# Reshaping a nanobody against a bacterial globin

The target is a globin domain-containing protein from Pseudomonadota, and the sequence used here may be just one domain of it. The binding site lies mostly on helices, with contributions from both ends of the chain, and mixes charged and nonpolar side chains.

Target sequence: MLTHEQEKLINATAPVVAEHLNAITQRFYPLMFTRYPEVKPLFNEVHQQSGGQPRALANAVLAYVQLRSNPAQARATLDIVVSKHVSLGILPEQYPIVGECLLAAIGEVLGEAVTSEIADAWGALYNELAALLIDLEDPALP

Starting nanobody: DVQLQASGGGSVQAGGSLRLSCVASQNILSFDTLGWYRQVPGSQRERVALIVSDREYYAGSVEGRFTISRDNAKNSIYLQMNNLKPEDSAVYYCRARGRGSYWGQGTQVTVSS

Modelled complex:
Amino acid sequence: MLTHEQEKLINATAPVVAEHLNAITQRFYPLMFTRYPEVKPLFNEVHQQSGGQPRALANAVLAYVQLRSNPAQARATLDIVVSKHVSLGILPEQYPIVGECLLAAIGEVLGEAVTSEIADAWGALYNELAALLIDLEDPALP
Amino acid sequence: DVQLQASGGGSVQAGGSLRLSCVASQNILSFDTLGWYRQVPGSQRERVALIVSDREYYAGSVEGRFTISRDNAKNSIYLQMNNLKPEDSAVYYCRARGRGSYWGQGTQVTVSS
Repeated sequence: MLTHEQEKLINATAPVVAEHLNAITQRFYPLMFTRYPEVKPLFNEVHQQSGGQPRALANAVLAYVQLRSNPAQARATLDIVVSKHVSLGILPEQYPIVGECLLAAIGEVLGEAVTSEIADAWGALYNELAALLIDLEDPALP
Repeated sequence: DVQLQASGGGSVQAGGSLRLSCVASQNILSFDTLGWYRQVPGSQRERVALIVSDREYYAGSVEGRFTISRDNAKNSIYLQMNNLKPEDSAVYYCRARGRGSYWGQGTQVTVSS
């Protein structure tokens, strides 16, 4: 799913996303709570249990950029995220909601710097991370 | 409905190799995750290997010995298992996950010492 061209775009733009992380995070939550008010109570609980680190999601995505080329190390780092999500009861349907709103926040904060090709690349990266986490977080086998 | 047909299991001595196959009834490009899992009676299924997008992920116990792959033209998922050990004995299940989650029927792998 991630093309070589998309990997190049992500590597080129990851520093700019990281530089504006606070602004992206500050746009992300109002967007999500306006579009999907039903998730607000869940995210308040997640923030309380995570020690009030509202930027943790965007940091996890940026960390995945660095770890993607080393699957063994990526898995070890992701196991920590998985344990937290299982204990909090995170559901698969919440990942698309988060992805939509995160990409919208990136586009709003970075403006004209985010072409449709750049947005598609970050969407593909997020979808890859989400699919991996959903599988790792499956609470039971049939 | 999506059906997955697993095959390629059998009996082999320790140090041997097997190649598992799983044929899907629809295009495997439509799934987010493709994988192999295994189960010993009385235990939960454990993840063995995953393909997510263009990346492969392995359980630590099989890394370097097993290789997951796919052939999109044949709608098939493979698990090449080398240097097999008795603790690899299990029923192996393939899985395709997207909007739904679909499992193969399982194929038995038995490794004798």

Numbering runs sequentially along each chain and follows no antibody scheme. Every structure and outcome below is a model's prediction, untested by experiment.

At the start, the nanobody's CDR2 loop lies against target E128 and L132 and reaches M1, E7, Y64 and R68. Binder Y37 and R47 in the framework, with R95 and R97 in CDR3, engage an acidic patch formed by target D135 and D138. Each variant is built from and compared with the parent sequence, meaning the best design so far.

## Y57->D

What happens when aspartate replaces the CDR2 tyrosine at position 57?

Predicted affinity decreases sharply, and the change is dropped. Binder Y57 hydrogen-bonds to target Y64 and rests against L132, whereas the variant cannot be placed reliably on the target. Aspartate is short and charged, so it probably fails to cover the leucine and pays a price for shedding water beside it.

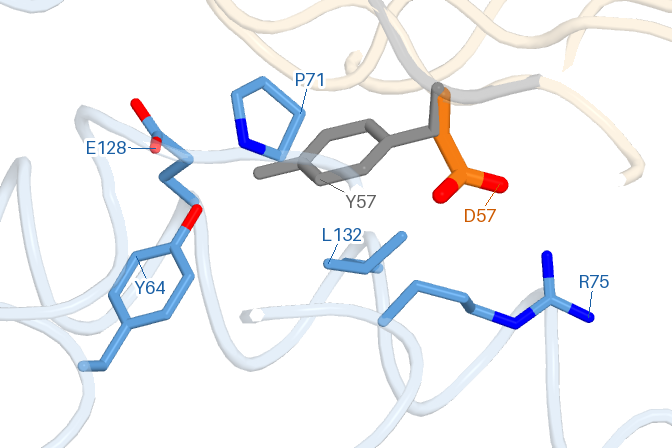
Y57->D laid onto the parent's pose, with the old side chain gray, the new one orange, and target Y64, P71, R75, E128 and L132 blue. These views use one predicted model apiece and draw its polar contacts as dashes; some don't hold up in repeat predictions, and the text doesn't count them.

## S53->D

How does the nanobody respond to aspartate in place of S53 in CDR2?

It is predicted to bind far more weakly, so serine stays. S53 touches target M1 and forms hydrogen bonds with the L2 backbone and with E128. With aspartate, no dependable binding arrangement emerges. A likely reason is that a hydroxyl able to donate a hydrogen bond gives way to a carboxylate that repels E128.

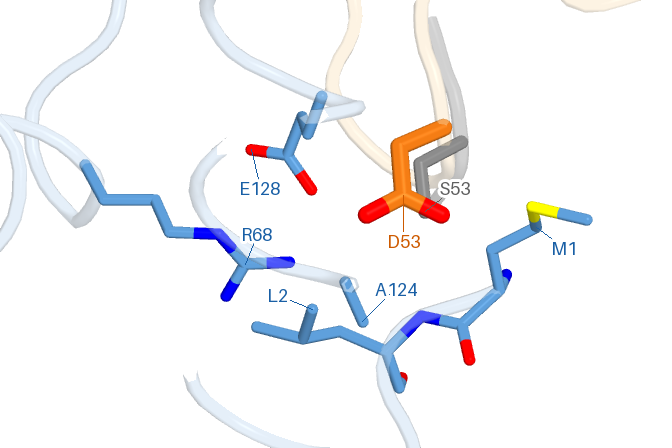
S53->D superimposed on the parent's pose, with target M1, L2, R68, A124 and E128.

## E56->Y

Does exchanging the CDR2 glutamate E56 for tyrosine make a difference?

Computed binding stays about level, and the parent sequence is retained. E56 has no consistent partner on the target, and the tyrosine only grazes target P71. This side chain appears to lie too far toward the edge of the interface to matter much.

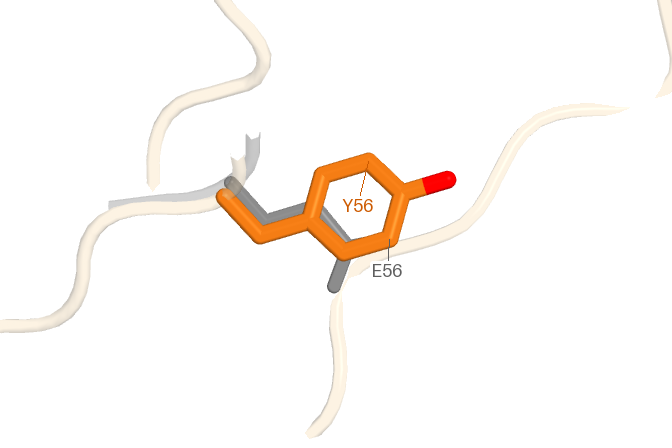
E56->Y, with no target residue near enough to be drawn.

## L50->E

What follows from turning L50, in CDR2, into glutamate?

The modelled interface deteriorates severely, and the variant is discarded. Binder L50 sits against target D135, while the glutamate version finds no convincing pose. Leucine can lie beside an acid without electrostatic conflict, but glutamate would presumably push a negative charge against it.

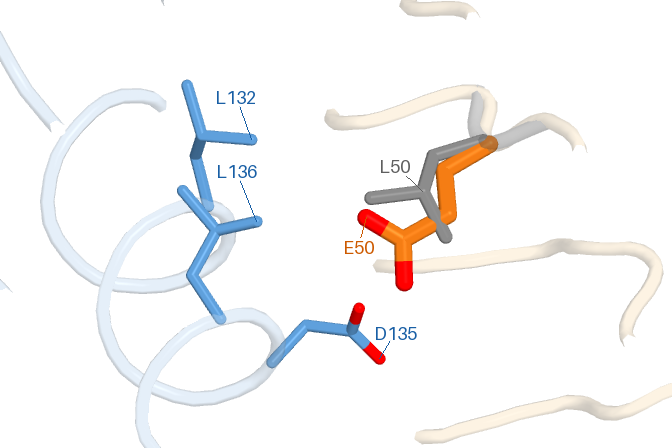
L50->E placed on the parent's pose, beside target L132, D135 and L136.

## R55->I

How does isoleucine compare with arginine at CDR2 position 55?

Isoleucine comes out ahead in the prediction, and R55->I enters the parent sequence. The arginine forms a salt bridge with target E7 but also presses against the positively charged R68. Isoleucine keeps contact with R68 and adds P71 and E128. Nearby, binder Y57 loses its hydrogen bond to target Y64 and gains contact with R75 and L136. Relief from charge repulsion, together with the new packing, seems to outweigh the lost polar interactions.

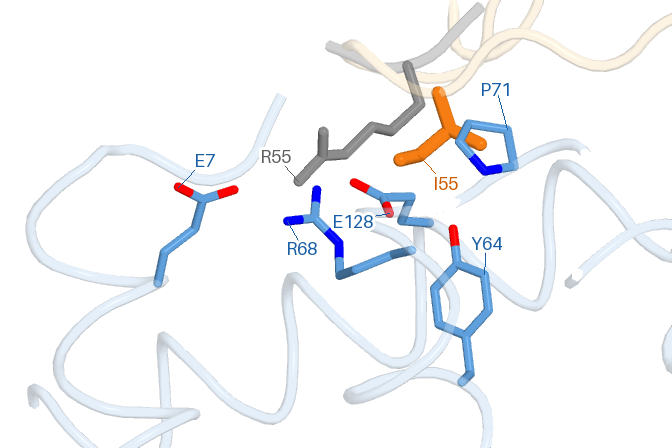
R55->I among target E7, Y64, R68, P71 and E128.

## S53->K

What does a positively charged lysine do at position 53?

Computed binding goes down steeply, and serine is kept. In the parent sequence, S53 hydrogen-bonds to target E128 and to the backbone of M1 and L2. The lysine variant has no well-defined pose, even though its charge complements E128. Since aspartate also fares badly, the position probably depends on a small hydroxyl group fitting a confined space.

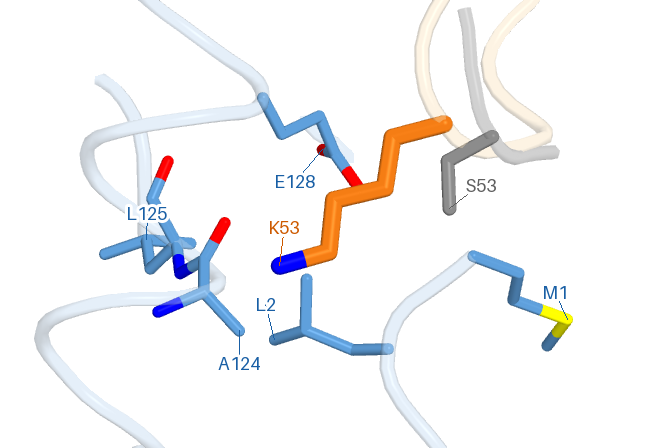
S53->K overlaid on the parent's pose, with target M1, L2, A124, L125 and E128.

## I55->F/Y58->R/R95->F

What is the joint effect of phenylalanine at positions 55 and 95 and arginine at 58?

The variant falls far behind in the prediction, and none of its changes is kept. In the parent sequence, I55 lies against target R68, P71 and E128, Y58 brushes R75, and R95 in CDR3 forms salt bridges with D135 and D138. Afterwards, the model cannot settle on a complex. Lost salt bridges, crowding at 55 and repulsion between binder R58 and target R75 are all plausible causes, but this variant cannot separate them.

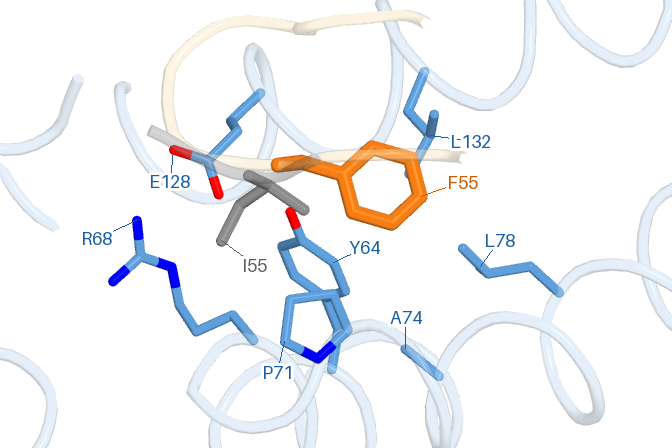
I55->F from the combined variant, laid onto the parent's pose near target Y64, R68, P71, A74 and L132.

## S101->L

What comes of replacing S101 in CDR3 with leucine?

Predicted affinity is essentially unchanged, so the parent sequence stands. The serine makes no lasting contact, and leucine only skims target D138 and L141. Elsewhere, binder T33 gains contact with target A131 and a hydrogen bond to D135, and binder L50 reaches L136, while binder R47 stops packing against D135. These shifts bring no clear net benefit.

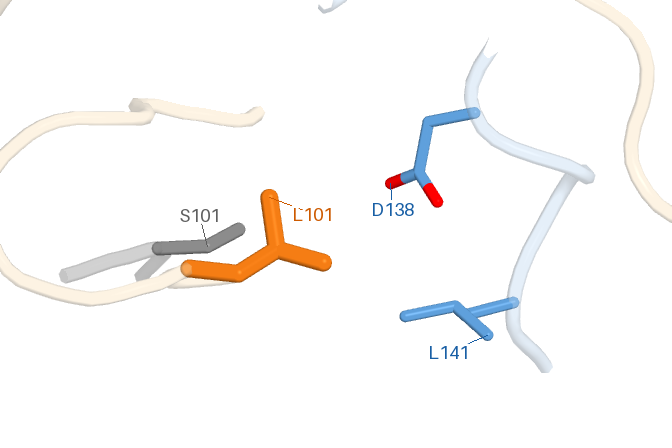
S101->L beside target D138 and L141.

## D32->F

How does the design fare with phenylalanine in place of D32 in CDR1?

It is predicted to bind much more weakly, and aspartate remains. D32 makes only glancing contact with target A131, yet the variant lacks a reliable pose. That light contact does not explain so large a loss, although a bulky ring might disturb the shape of the loop.

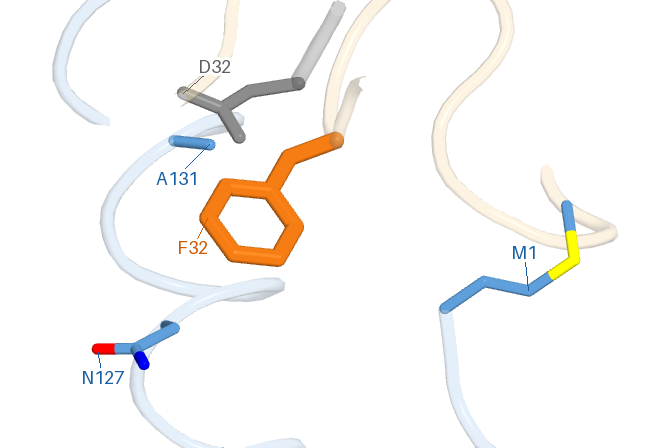
D32->F with target M1, N127 and A131.

## S30->Y/Y57->F/S101->L

What happens when tyrosine at 30 in CDR1, phenylalanine at 57 and leucine at 101 arrive together?

The modelled interface improves, and all three changes pass into the parent sequence. Positions 30 and 101 have no steady hold on the target before or after. F57 keeps the tyrosine's contacts with target R75 and L136 and adds L78 and L132. Binder D32 gains a hydrogen bond to the target M1 backbone, and both D32 and T33 now meet A131. In exchange, framework Y37 loses its hydrogen bond to target D135, and R47 loses its salt bridge and packing there.

A ring without a hydroxyl plausibly suits this cluster of leucines, and S101->L alone has little effect. Still, Y57->F is never tried by itself, so the gain belongs to the combination.

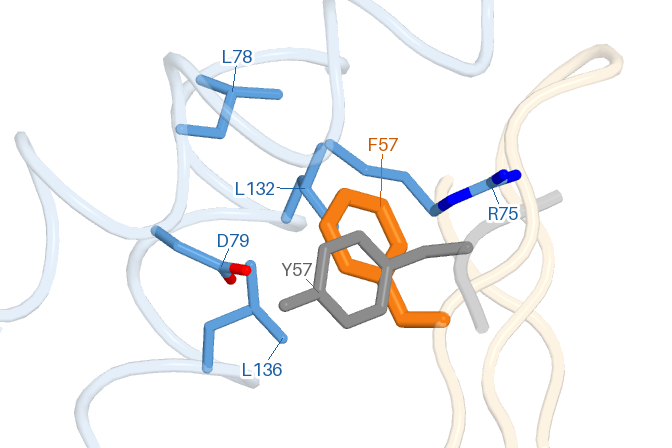
Y57->F among target R75, L78, D79, L132 and L136.

## F31->H

What is the result of swapping the CDR1 phenylalanine F31 for histidine?

Predicted affinity decreases greatly, and the change is set aside. F31 meets the target through a hydrogen bond between its backbone and that of M1, and the histidine variant yields no trustworthy complex. Histidine has the same backbone, so this contact does not account for the result. The phenyl ring may instead support CDR1 from within the nanobody.

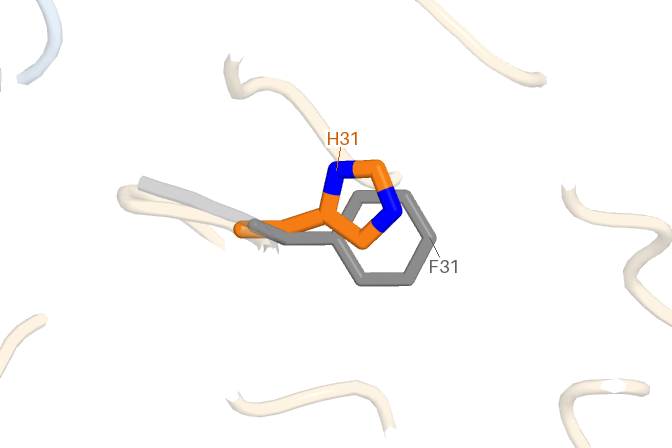
F31->H, with no target residue close enough to appear.

## T33->S

Does it matter if T33 in CDR1 loses a methyl group and becomes serine?

The variant comes out about even in the prediction and is not adopted. Threonine touches target A131, L132 and D135 and hydrogen-bonds to D135. Serine preserves that bond and the A131 contact. Binder I55 also loses touch with target P71, and the binder E56 backbone loses a hydrogen bond to R75. The shared hydroxyl may be the useful feature here, with the methyl adding little.

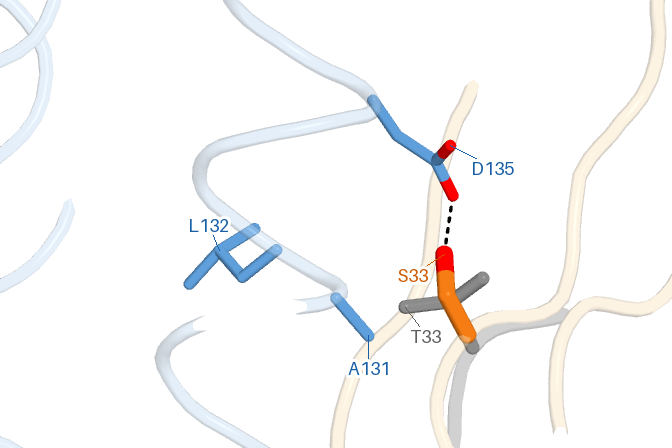
T33->S next to target A131, L132 and D135.

## I55->M

How does methionine perform in place of isoleucine at position 55?

Computed binding goes up, and M55 is carried forward. In the current parent sequence, I55 contacts target Y64, P71 and A74. Methionine keeps these and also reaches R68, although the hydrogen bond from the binder E56 backbone to target R75 is lost. Its longer, unbranched chain probably follows this surface more closely than isoleucine can, without bringing a charge near R68.

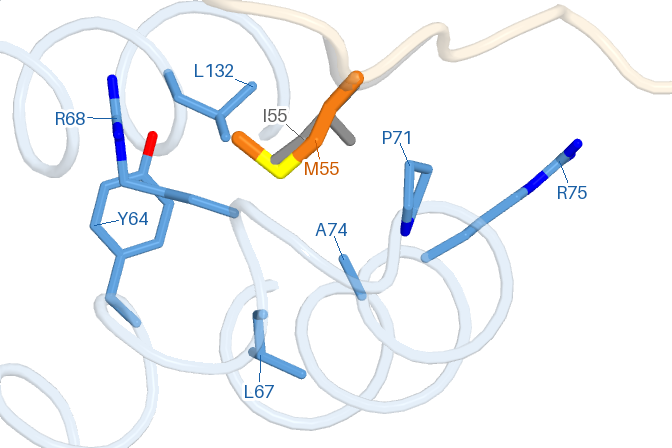
I55->M surrounded by target Y64, L67, R68, P71, A74, R75 and L132.

## Y58->E

What does glutamate do in place of the CDR2 tyrosine Y58?

The modelled interface deteriorates markedly, so tyrosine stays. Y58 hydrogen-bonds to target R75 through its backbone, and the variant has no clear docking position. An acid near arginine might look attractive, but proximity does not guarantee a salt bridge. The backbone contact leaves the loss unexplained.

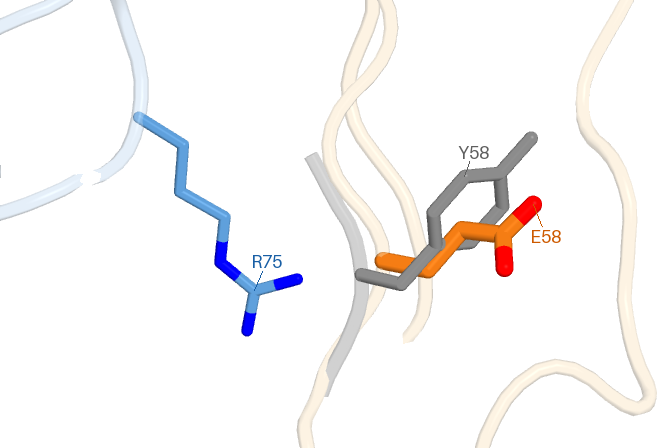
Y58->E set onto the parent's pose, beside target R75.

## D54->R/M55->L/F57->Y

How does CDR2 fare with arginine at 54, leucine at 55 and tyrosine restored at 57?

This variant is predicted to bind far more weakly, and the parent sequence is unchanged. D54 only brushes target P71, whereas R54 forms a salt bridge with E7 but sits close to R68, much as the original R55 does. L55 contacts target Y64 and L67, giving up methionine's reach to R68, P71 and A74. Y57 gains a hydrogen bond to target D79 but loses L78 and L132.

Elsewhere, binder F31 and D32 lose their hydrogen bonds to target M1, and D32 leaves E128. Binder S53 gains packing and a hydrogen bond with E128, and binder R45 meets P142. The new interactions apparently fail to repay the lost ones and the added repulsion, though no single change can be blamed.

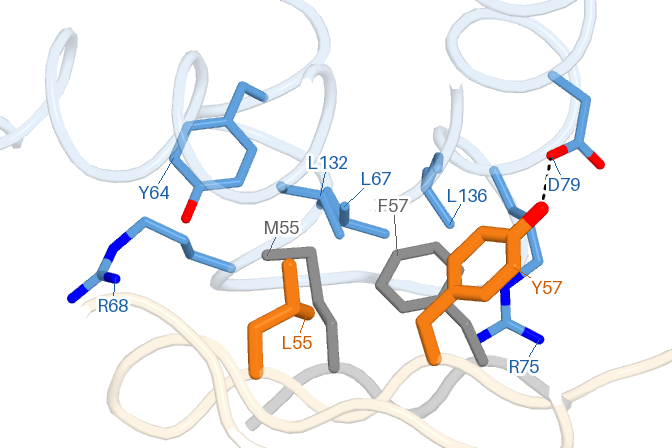
M55->L/F57->Y with target Y64, L67, R68, R75, D79, L132 and L136.

## L50->N

What happens with asparagine, polar but uncharged, at position 50?

Computed binding goes down a long way, and leucine is retained. L50 now rests against target D135 and L136, while the asparagine variant cannot be positioned with confidence. Because glutamate and asparagine both fare badly, charge repulsion is unlikely to be the whole explanation. The position seems to need leucine's nonpolar surface.

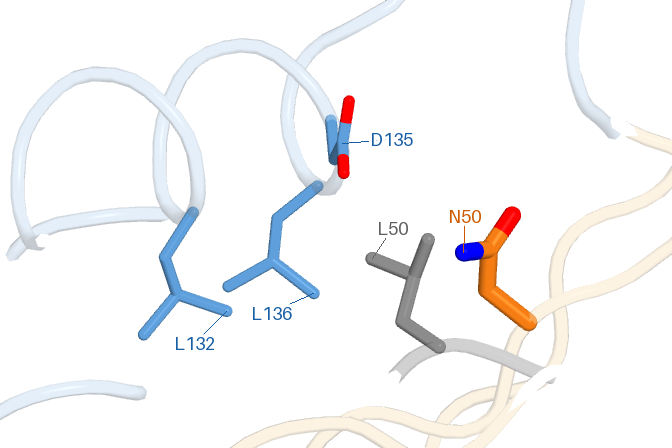
L50->N near target L132, D135 and L136.

## M55->Y

How does tyrosine compare with methionine at position 55?

Tyrosine comes out far behind in the prediction, so methionine stays. M55 nestles among target Y64, R68, P71 and A74, but no credible pose is found with the ring in its place. A broad, rigid side chain probably does not fit. The earlier variant containing F55 agrees with this reading, although it carries other changes too.

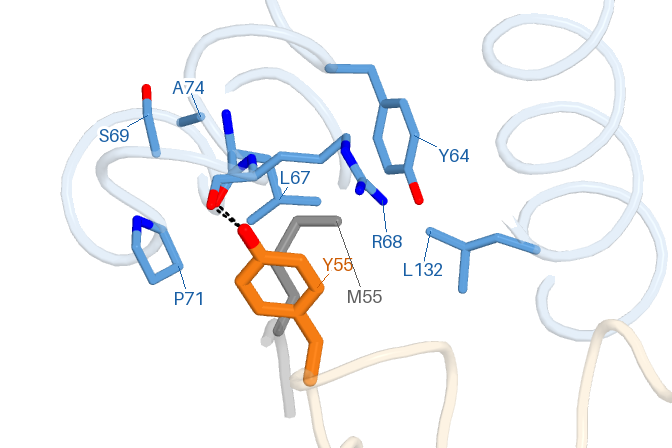
M55->Y with target Y64, L67, R68, S69, P71, A74 and L132.

## The resulting design

The best design overall carries S30->Y/R55->M/Y57->F/S101->L. It is predicted to bind far more tightly than the starting nanobody, with moderate confidence in the modelled interface.

Final sequence: DVQLQASGGGSVQAGGSLRLSCVASQNILYFDTLGWYRQVPGSQRERVALIVSDMEFYAGSVEGRFTISRDNAKNSIYLQMNNLKPEDSAVYYCRARGRGLYWGQGTQVTVSS

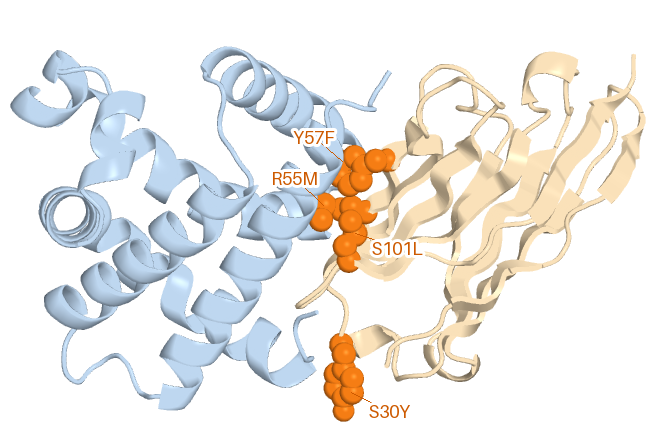
The whole final complex, with the target pale blue, the binder pale orange, and the side chains that differ from the start as orange spheres.

## What this target wants from a binder

The predictions favor well-fitted nonpolar side chains in CDR2. At binder position 55, flexible methionine does best against target Y64, R68, P71 and A74. Position 57 favors an aromatic ring, and phenylalanine covers target R75, L78, L132 and L136, although its edge over tyrosine is seen only alongside other changes. Position 50 favors leucine against target D135 and L136.

Around this core, the predictions favor small hydroxyl side chains: serine at 53, which ends up hydrogen-bonded to target R68, and threonine or serine at 33, facing D135. The best design also keeps binder R95 and R97 paired with the acidic patch at D135 and D138, though neither is varied alone. Binder F31, D32 and Y58 are worth preserving even though their contacts do not fully explain their importance, while the single changes at 56 and 101 make little difference.

The predictions argue against acids at 50, 57 or 58, a polar amide at 50, either charge at 53, and a bulky ring at 55. They also suggest avoiding an arginine beside target R68, even when it can form a salt bridge with E7.